# Side-chain substitutions in a minibinder against a Cloacibacterium IPExxxVDY family protein

The target was an IPExxxVDY family protein from Cloacibacterium, and the starting binder was a helical miniprotein of 82 residues.

Target sequence: MLKNKKIFLDLEDDEPMDIGLLRLAKKLPDHEIFFEINKINPFQFVRTDDLKIKQFCFTKFEGYHKETKNCYSIVSNKSAPLRKKTDNELFAQTEEIKFLMPKNKDVDYIIYAKDSFKDFSLILLPENIMFQIQDFSLQPNSELYKLINYYE

Starting binder sequence: GERKLSEKEIKKIKGYLLMVAALLKKLSRETIKKKLVNLIEKYPGQNYEDFLDEVDPEEREILIELLKEAKEEYKKKKKKKQ

Co-folded model of the target and the binder:
């Protein structure tokens, strides 16, 4: 009974995790957003392997400081759409979308730092494209918490 | 110092300070100092200048001075809360 929950509940680090929530003021494709971010930062966000949950893929960008190997990750909150078969209507296309934070669907990107200090103000943001990063306390029992701690 | 830092923690602090150094010309002096006070609060009792070995000399001199100021601000905050 207690053994099955011990992996996450008895960890010495079962505290909430600080992440950043990023909202766009202007709807742009990923490559334009990160081009603008990269213009003003001393490090470059580049696309890396997608974050995957089952069949759903979430685009991920990593800001990597070459000499220190410090890494900030910015991941889309919204998955790439999956095409569903339409049973009865040729003009109705159904796309299945998953959110990393389904209670916060207005969030465009989630920022986290597994191996760096969690000071998201070190990431300079173009004010005409996006709002300031909102600090958020991610609970240990959430799927996103588990994903960040086990696979990143 | 108070707590012995792990190799992972040392690497994180050095990386953090390298990033702060890269922002010295883009952030105000007071903003940088506040970040350094927060660093000291999280890892008290360290010789923080030892973490600047990879920072370029010009930026290192600036950060050493700011760390000195941040240590004094930390001491004042600690006395006020007693």
């Amino acid at each position: 009974m207690l053994k099955n929950k011990k992996i996450f509940l008895d960890l010495e680090d079962d505290e909430p995790m600080d992440i950043g929530l990023l909202r766009l003021a202007k709807k742009l494709p990923d490559h334009e957003i990160f081009f603008e971010i990269n213009k003003i930062n001393p490090f470059q966000f580049v696309r890396t392997d997608d974050l995957k949950i089952k069949q759903f893929c979430f685009t991920k960008f990593e800001g990597y400081h070459k000499e220190t190997k410090n890494c900030y990750s910015i991941v889309s909150n919204k998955s790439a759409p999956l095409r569903k078969k339409t049973d009865n209507e040729l003009f109705a296309q159904t796309e299945e979308i998953k959110f990393l934070m389904p209670k916060n669907k207005d969030v465009d990107y989630i920022i986290y730092a597994k191996d760096s200090f969690k000071d998201f103000s070190l990431i300079l943001l173009p004010e005409n494209i996006m709002f300031q990063i909102q600090d958020f306390s991610l609970q240990p029992n959430s799927e996103l918490y588990k994903l960040i701690n086990y696979y990143e | 110092g108070e707590r012995k830092l792990s190799e992972k923690e040392i690497k994180k602090i050095k990386g953090y300070l390298l990033m702060v150094a890269a922002l010295l010309k883009k952030l105000s002096r007071e903003t940088i100092k506040k970040k350094l006070v927060n660093l000291i609060e999280k890892y008290p009792g360290q010789n923080y200048e030892d973490f600047l070995d990879e920072v370029d000399p010009e930026e290192r001199e600036i950060l050493i001075e700011l760390l000195k100021e941040a240590k004094e601000e930390y001491k004042k905050k600690k006395k006020k809360k007693q």

The site lay largely in loops, with some helix and strand, around target residues 40–43, 65–70 and 114–124. All structures and binding effects described here were computed, and none was measured. Each variant was compared with the parent sequence, meaning the best design up to that point. Residues belong to the binder unless assigned to the target.

## 1. K11->R, L18->M and L39->V

K11 and L18 lay in helix 1 and L39 in helix 2. Their contacts were unknown, because the starting design could not be placed reliably on the target. Together, the substitutions were predicted to strengthen binding, and the variant became the parent sequence. M18 rested against target T68 and V39 against target F117, while R11 had no consistent partner. Better packing may have helped seat the helices, but no single substitution could be credited.

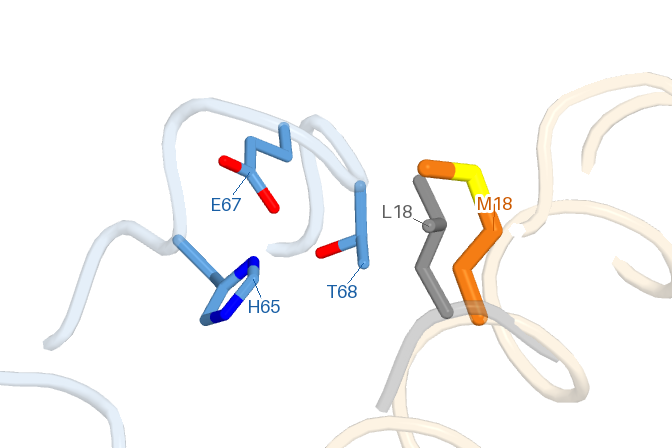
L18->M beside target H65, E67 and T68, with the old side chain in gray, the new one in orange and target residues in blue. Throughout, dashed lines are the polar contacts of just the one model drawn; some don't hold up in repeat predictions, and the text doesn't count them.

## 2. K8->R

K8, in helix 1, formed a salt bridge with target D115. Arginine scored about level with it and was not adopted. R8 kept the bridge and packed against the same aspartate, which also paired with binder K12. Either positive side chain appeared adequate.

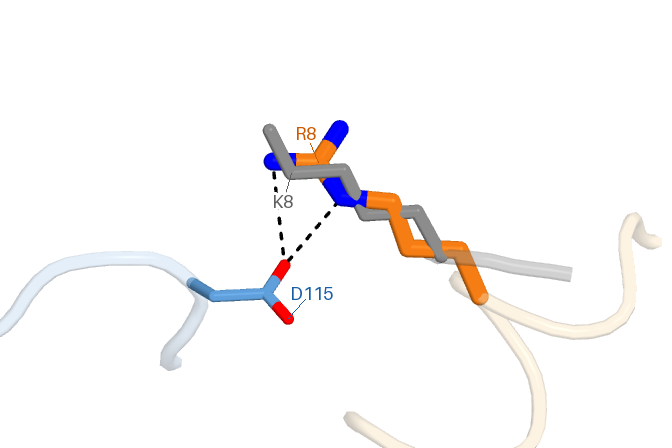
K8->R beside target D115.

## 3. Y16->F

Y16, in helix 1, lay against target F117, D119 and L122 and hydrogen-bonded to the aspartate. Phenylalanine was predicted to weaken binding greatly, so tyrosine stayed. No reliable complex emerged. Since only the hydroxyl had been removed, this parent sequence probably depended on its hydrogen bond.

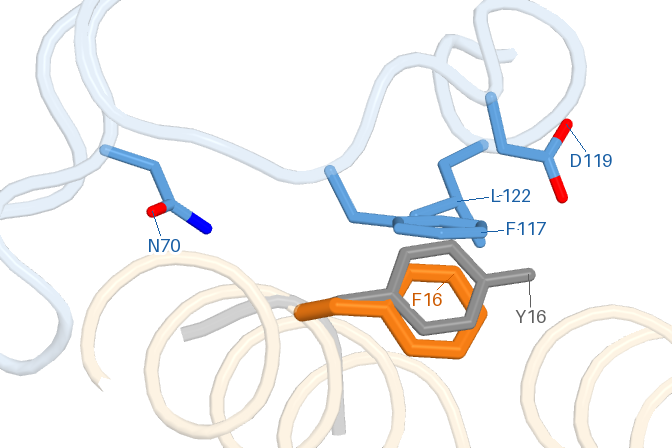
Y16->F among target N70, F117, D119 and L122.

## 4. Y16->V

Valine replaced the same tyrosine, whose ring met target F117, D119 and L122. The variant scored far below the parent sequence and was discarded. Its position on the target was uncertain, plausibly because a short, branched side chain supplied neither the ring's surface nor its hydrogen bond.

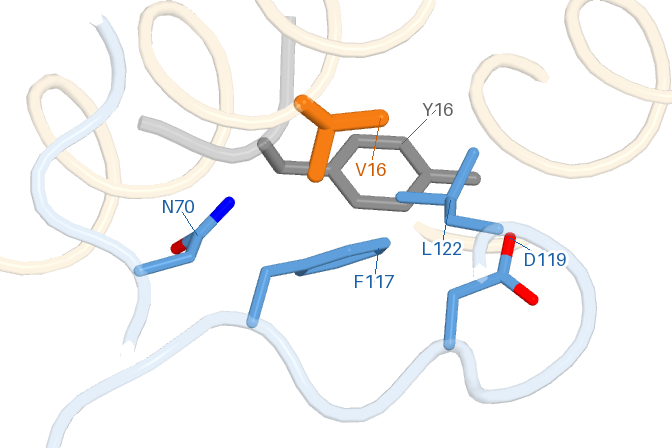
Y16->V with target N70, F117, D119 and L122.

## 5. K8->H

Histidine took the place of the lysine paired with target D115. Expected affinity was essentially unchanged, and K8 was retained. H8 touched the aspartate without forming a salt bridge, suggesting that the charge pair contributed little or that packing compensated for it.

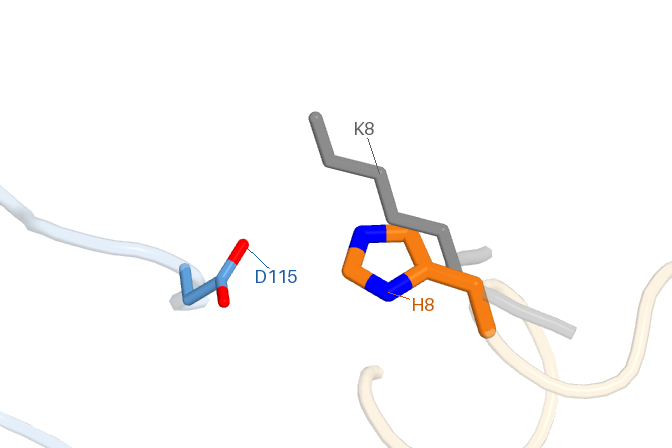
K8->H next to target D115.

## 6. L23->V, K26->L and Y43->E

In helix 1, L23 contacted target P42, L122 and L124, while K26 touched target L124 and hydrogen-bonded to the backbone of target I40. Loop residue Y43 leaned on target F117. The combination was computed to be unfavorable and was dropped. No dependable binding geometry remained. A shorter hydrophobic side chain, a lost hydrogen-bond donor and a charge beside a phenyl ring were all possible causes.

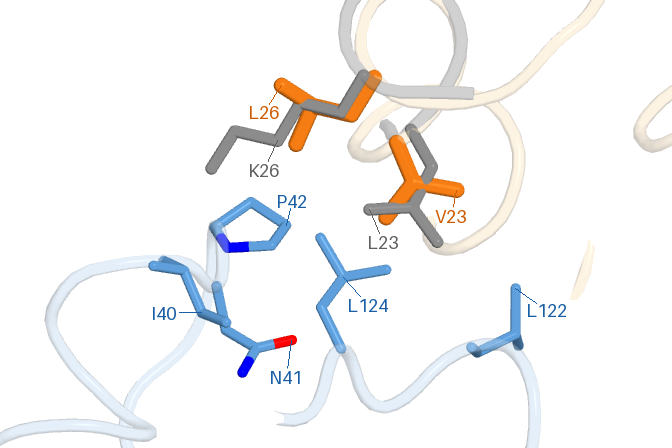
L23->V and K26->L near target I40, N41, P42, L122 and L124.

## 7. L27->I

L27, in a loop, only grazed target L124. Isoleucine made no appreciable difference to predicted binding and was not kept. Its contact was equally faint, as might be expected of a conservative exchange at the interface edge.

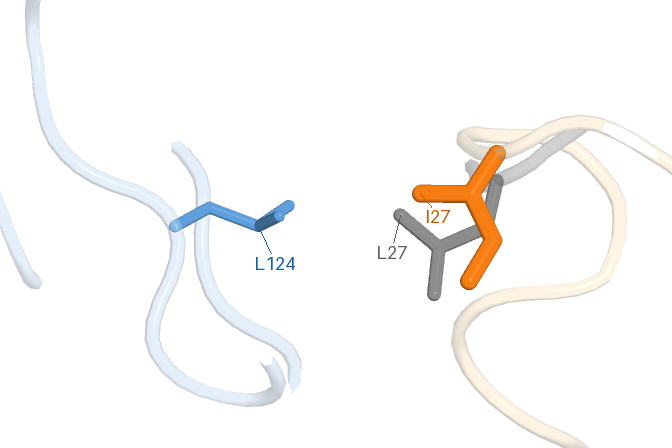
L27->I beside target L124.

## 8. Y16->N, K26->R and V39->I

Y16 engaged target F117, D119 and L122, K26 reached target I40 and L124, and V39 met target F117. This variant was far inferior by the score and was rejected. The binder could no longer be positioned with confidence. The earlier substitutions at position 16 made loss of tyrosine a likely cause, although the other two could have contributed.

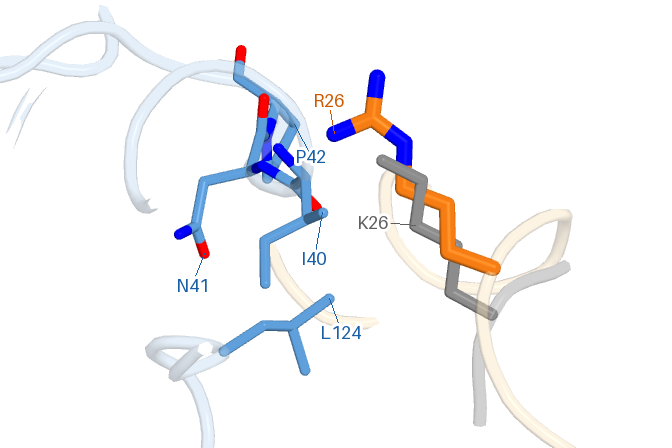
K26->R with target I40, N41, P42 and L124.

## 9. Y16->H

Histidine replaced the tyrosine that hydrogen-bonded to target D119 and touched target F117 and L122. The substitution was expected to reduce affinity sharply, and Y16 remained. No trustworthy arrangement of the complex was obtained. Although histidine is aromatic and can donate a hydrogen bond, its shorter reach probably could not reproduce the tyrosine's geometry.

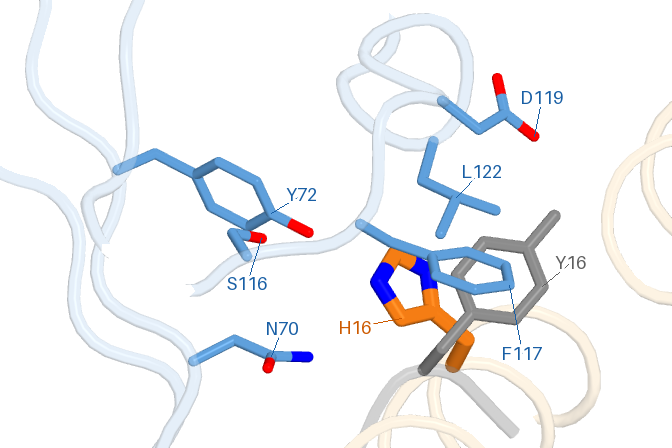
Y16->H among target N70, Y72, S116, F117, D119 and L122.

## 10. K8->R, K12->I and Q46->N

K8 paired with target D115, its helix 1 neighbor K12 lay against target D115 and S116, and loop residue Q46 had no stable target contact. The variant scored above the parent sequence and replaced it. R8 preserved the salt bridge, and N46 remained unengaged. I12 kept the lysine's contacts and added target F117, which binder N38 now also touched. Because K8->R alone had been neutral, fuller coverage of this phenylalanine was a plausible explanation, though K12->I was not tested separately.

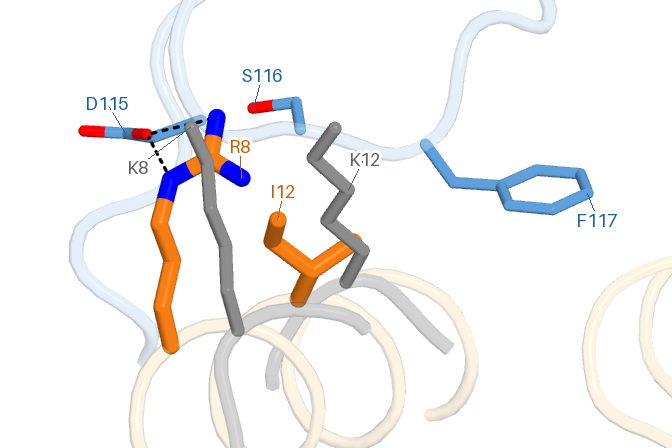
K12->I and K8->R beside target D115, S116 and F117.

## 11. A22->L

A22, in helix 1, sat against target P42. Leucine was predicted to strengthen binding greatly and was carried forward. L22 itself only brushed target H65 and T68. However, M19 gained packing against target P42 and T68, while L23 lost contact with target L124 and K35 with target L122. The leucine's own contacts did not explain so large a gain, which may have come from a resettling of the helix around M19.

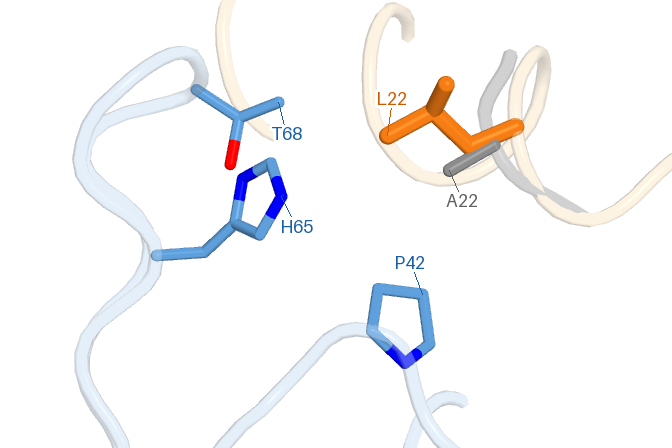
A22->L near target P42, H65 and T68.

## 12. V39->L

V39, which contacted target F117, reverted to the starting leucine. The change was computed to be roughly neutral, so valine stayed. L39 met the same ring, K35 gained a hydrogen bond to the backbone of target S121, and K42 formed a salt bridge with target D18. Either aliphatic residue seemed sufficient, and the added polar contacts brought no evident benefit.

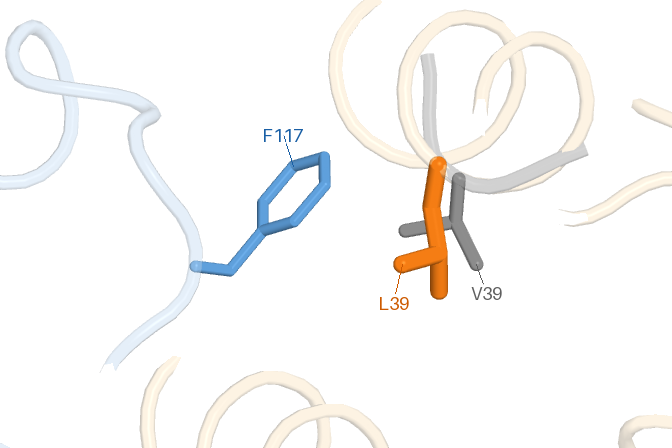
V39->L beside target F117.

## 13. N38->R

N38, in helix 2, rested on target F117. Arginine was expected to enhance affinity and entered the parent sequence. R38 packed against target F117 and D119, hydrogen-bonded to the backbone of target K118, and formed salt bridges with target D119 and D135. Its long stem likely preserved the packing while delivering a positive charge to the two carboxylates.

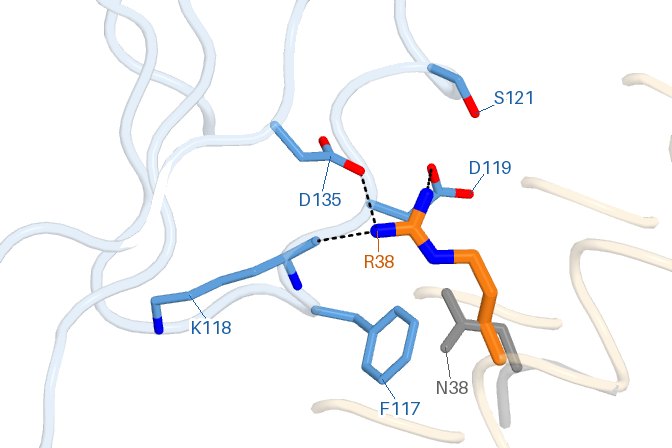
N38->R among target F117, K118, D119, S121 and D135.

## 14. K4->P, V39->L and K42->A

Loop residue K4 had no persistent target partner, whereas V39 and K42 in helix 2 both touched target F117. The variant scored on a par with the parent sequence, which was retained. L39 and A42 still met the ring, L27 settled against target L124, and P4 made no steady contact. Position 42 apparently did not need a long, charged side chain.

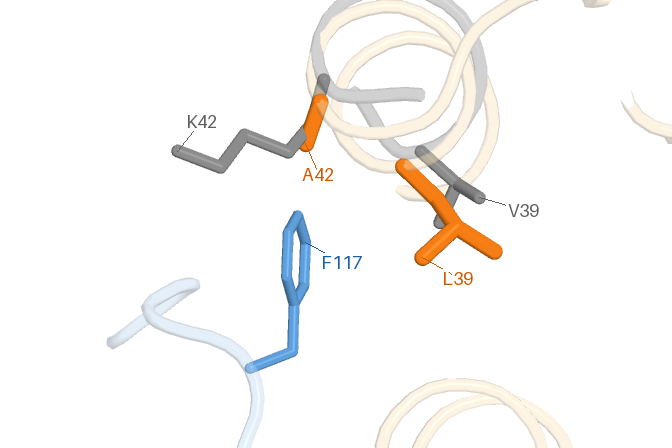
V39->L and K42->A beside target F117.

## 15. R8->H, V20->Y and L27->E

R8 paired with target D115 and hydrogen-bonded to the backbone of target K114. V20, in helix 1, lightly touched target L122, as L27 did target L124. The set was computed to be strongly unfavorable and was discarded. Its binding geometry was unresolved. Histidine had been tolerated at position 8 earlier, so crowding by Y20 or the charge of E27 near a target leucine seemed likelier causes, but neither was isolated.

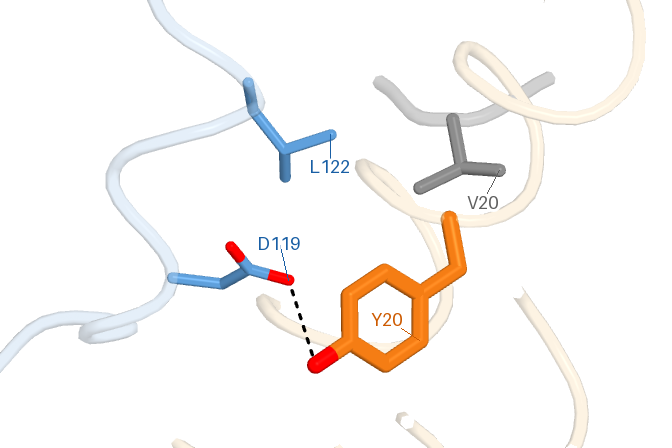
V20->Y near target D119 and L122.

## 16. K4->P, K42->A and K76->R

K42 lay against target F117, while neither K4 nor K76, in helix 3, engaged the target consistently. Predicted binding hardly changed, and none of the substitutions was kept. A42 maintained its contact, P4 and R76 found no regular partners, and L23 lost its packing against target L122. These lysines appeared to be replaceable.

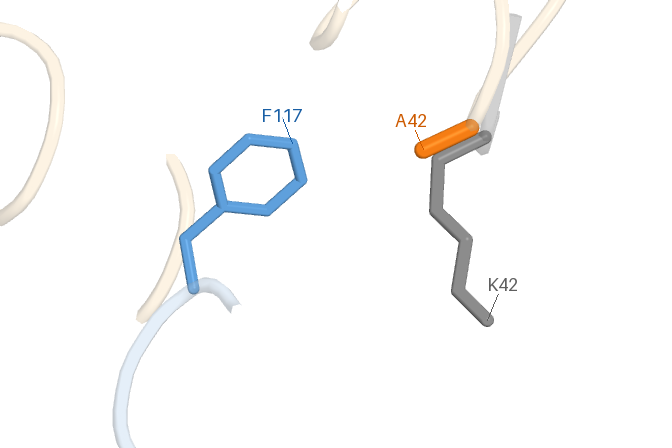
K42->A next to target F117.

## 17. G15->T, M18->R and K35->S

In helix 1, the G15 backbone hydrogen-bonded to target N70, and M18 lay along target E67 and T68. K35, in helix 2, formed a salt bridge with target D119 and a hydrogen bond with target S121. The variant scored far below the parent sequence and was rejected.

T15 kept the backbone bond and pressed against target T68 and K69. R18 touched target T68 and hydrogen-bonded to the backbone of target E67, while S35 offered only a hydrogen bond to target D119. Elsewhere, Y16 lost both its packing and its bond with target D119, and M19 lost target T68. New packing of V20 on target L122, and of L23 and K26 on target L124, did not compensate. Added bulk at position 15 may have displaced helix 1, but the lost salt bridge or the new charge at position 18 could also have been responsible.

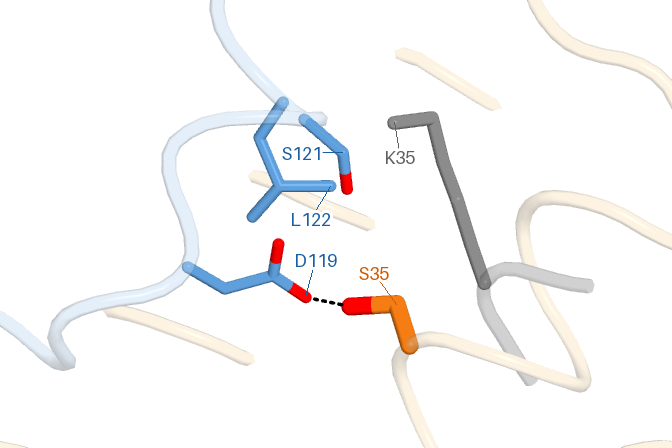
K35->S with target D119, S121 and L122.

## 18. K34->N

K34, in helix 2, had no lasting contact with the target. Asparagine left expected affinity about the same and was not adopted. It likewise found no partner, which probably explained the lack of effect.

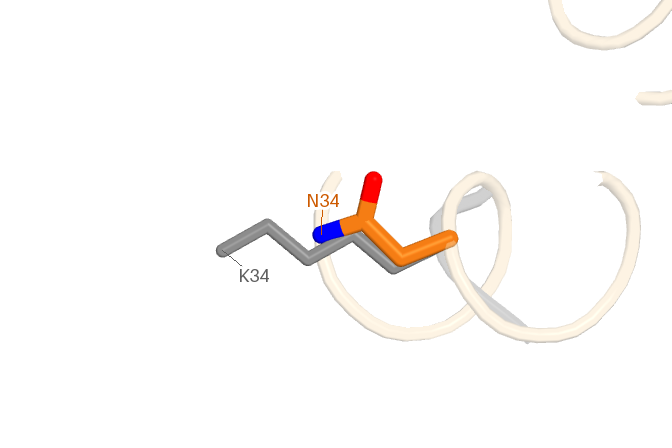
K34->N, with no target residue near enough to be drawn.

## 19. Y16->F, V20->L and K42->V

Y16 contacted target F117, D119 and L122 and hydrogen-bonded to the aspartate. V20 skimmed target L122, and K42 met target F117. The variant was neither superior nor inferior by the score, and the parent sequence stood. F16 preserved the packing without the hydrogen bond, L20 and V42 made the same contacts as their predecessors, and R38 lost its salt bridge to target D135.

In variant 3, Y16->F alone had been computed to be very unfavorable. Contacts acquired since then may have made the hydroxyl dispensable, or the two accompanying substitutions may have offset its loss.

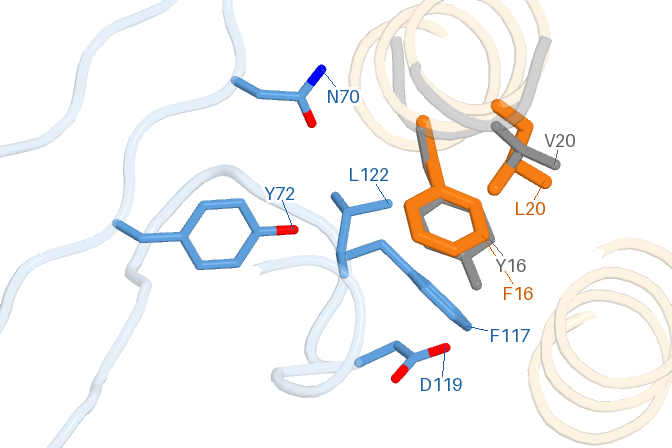
Y16->F and V20->L among target N70, Y72, F117, D119 and L122.

## The best design and the target's preferences

Variant 13 was the best design overall. It scored far above the starting sequence and had a confidently predicted interface. It carried K8->R, K11->R, K12->I, L18->M, A22->L, N38->R, L39->V and Q46->N.

Final binder sequence: GERKLSEREIRIIKGYLMMVALLLKKLSRETIKKKLVRVIEKYPGNNYEDFLDEVDPEEREILIELLKEAKEEYKKKKKKKQ

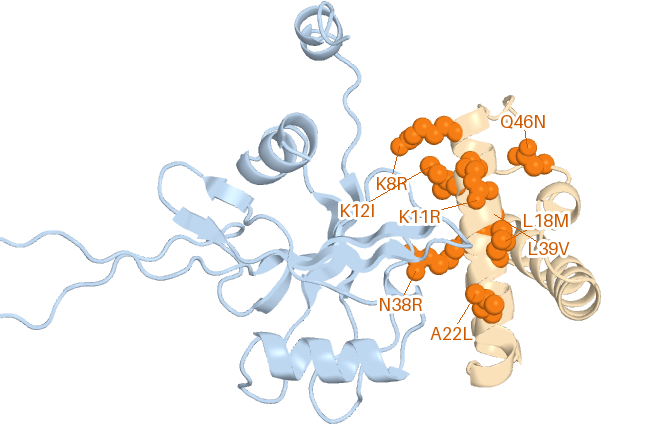
The whole final complex, with the target in pale blue, the binder in pale orange and side chains that differ from the start as orange spheres.

The predictions favored surrounding target F117 with nonpolar surface, supplied by I12, Y16, V39, Y43 and the long side chains of R38 and K42. Position 39 accepted valine or leucine, and position 42 tolerated alanine or valine within combined variants. Position 16 was best served by a large aromatic ring, with tyrosine the safest choice. A second patch, spanning target P42, F43, H65, T68 and L122, was covered by the hydrophobic M18, M19 and L23. Beside them, leucine was strongly preferred to alanine at position 22, perhaps indirectly.

Near target D119 and D135, the predictions favored long, positive side chains, with R38 reaching both and K35 also pairing with the former. G15 and K26 added hydrogen bonds to target N70 and I40, respectively. Position 8, facing target D115, accepted lysine, arginine or histidine.

The predictions argued against valine or histidine at position 16, and against removing its hydroxyl without other support. Combined variants also cautioned, less specifically, against bulk at position 15, a large ring at 20, charge at 18, 27 or 43, a shorter side chain at 23, and loss of the lysines at 26 and 35.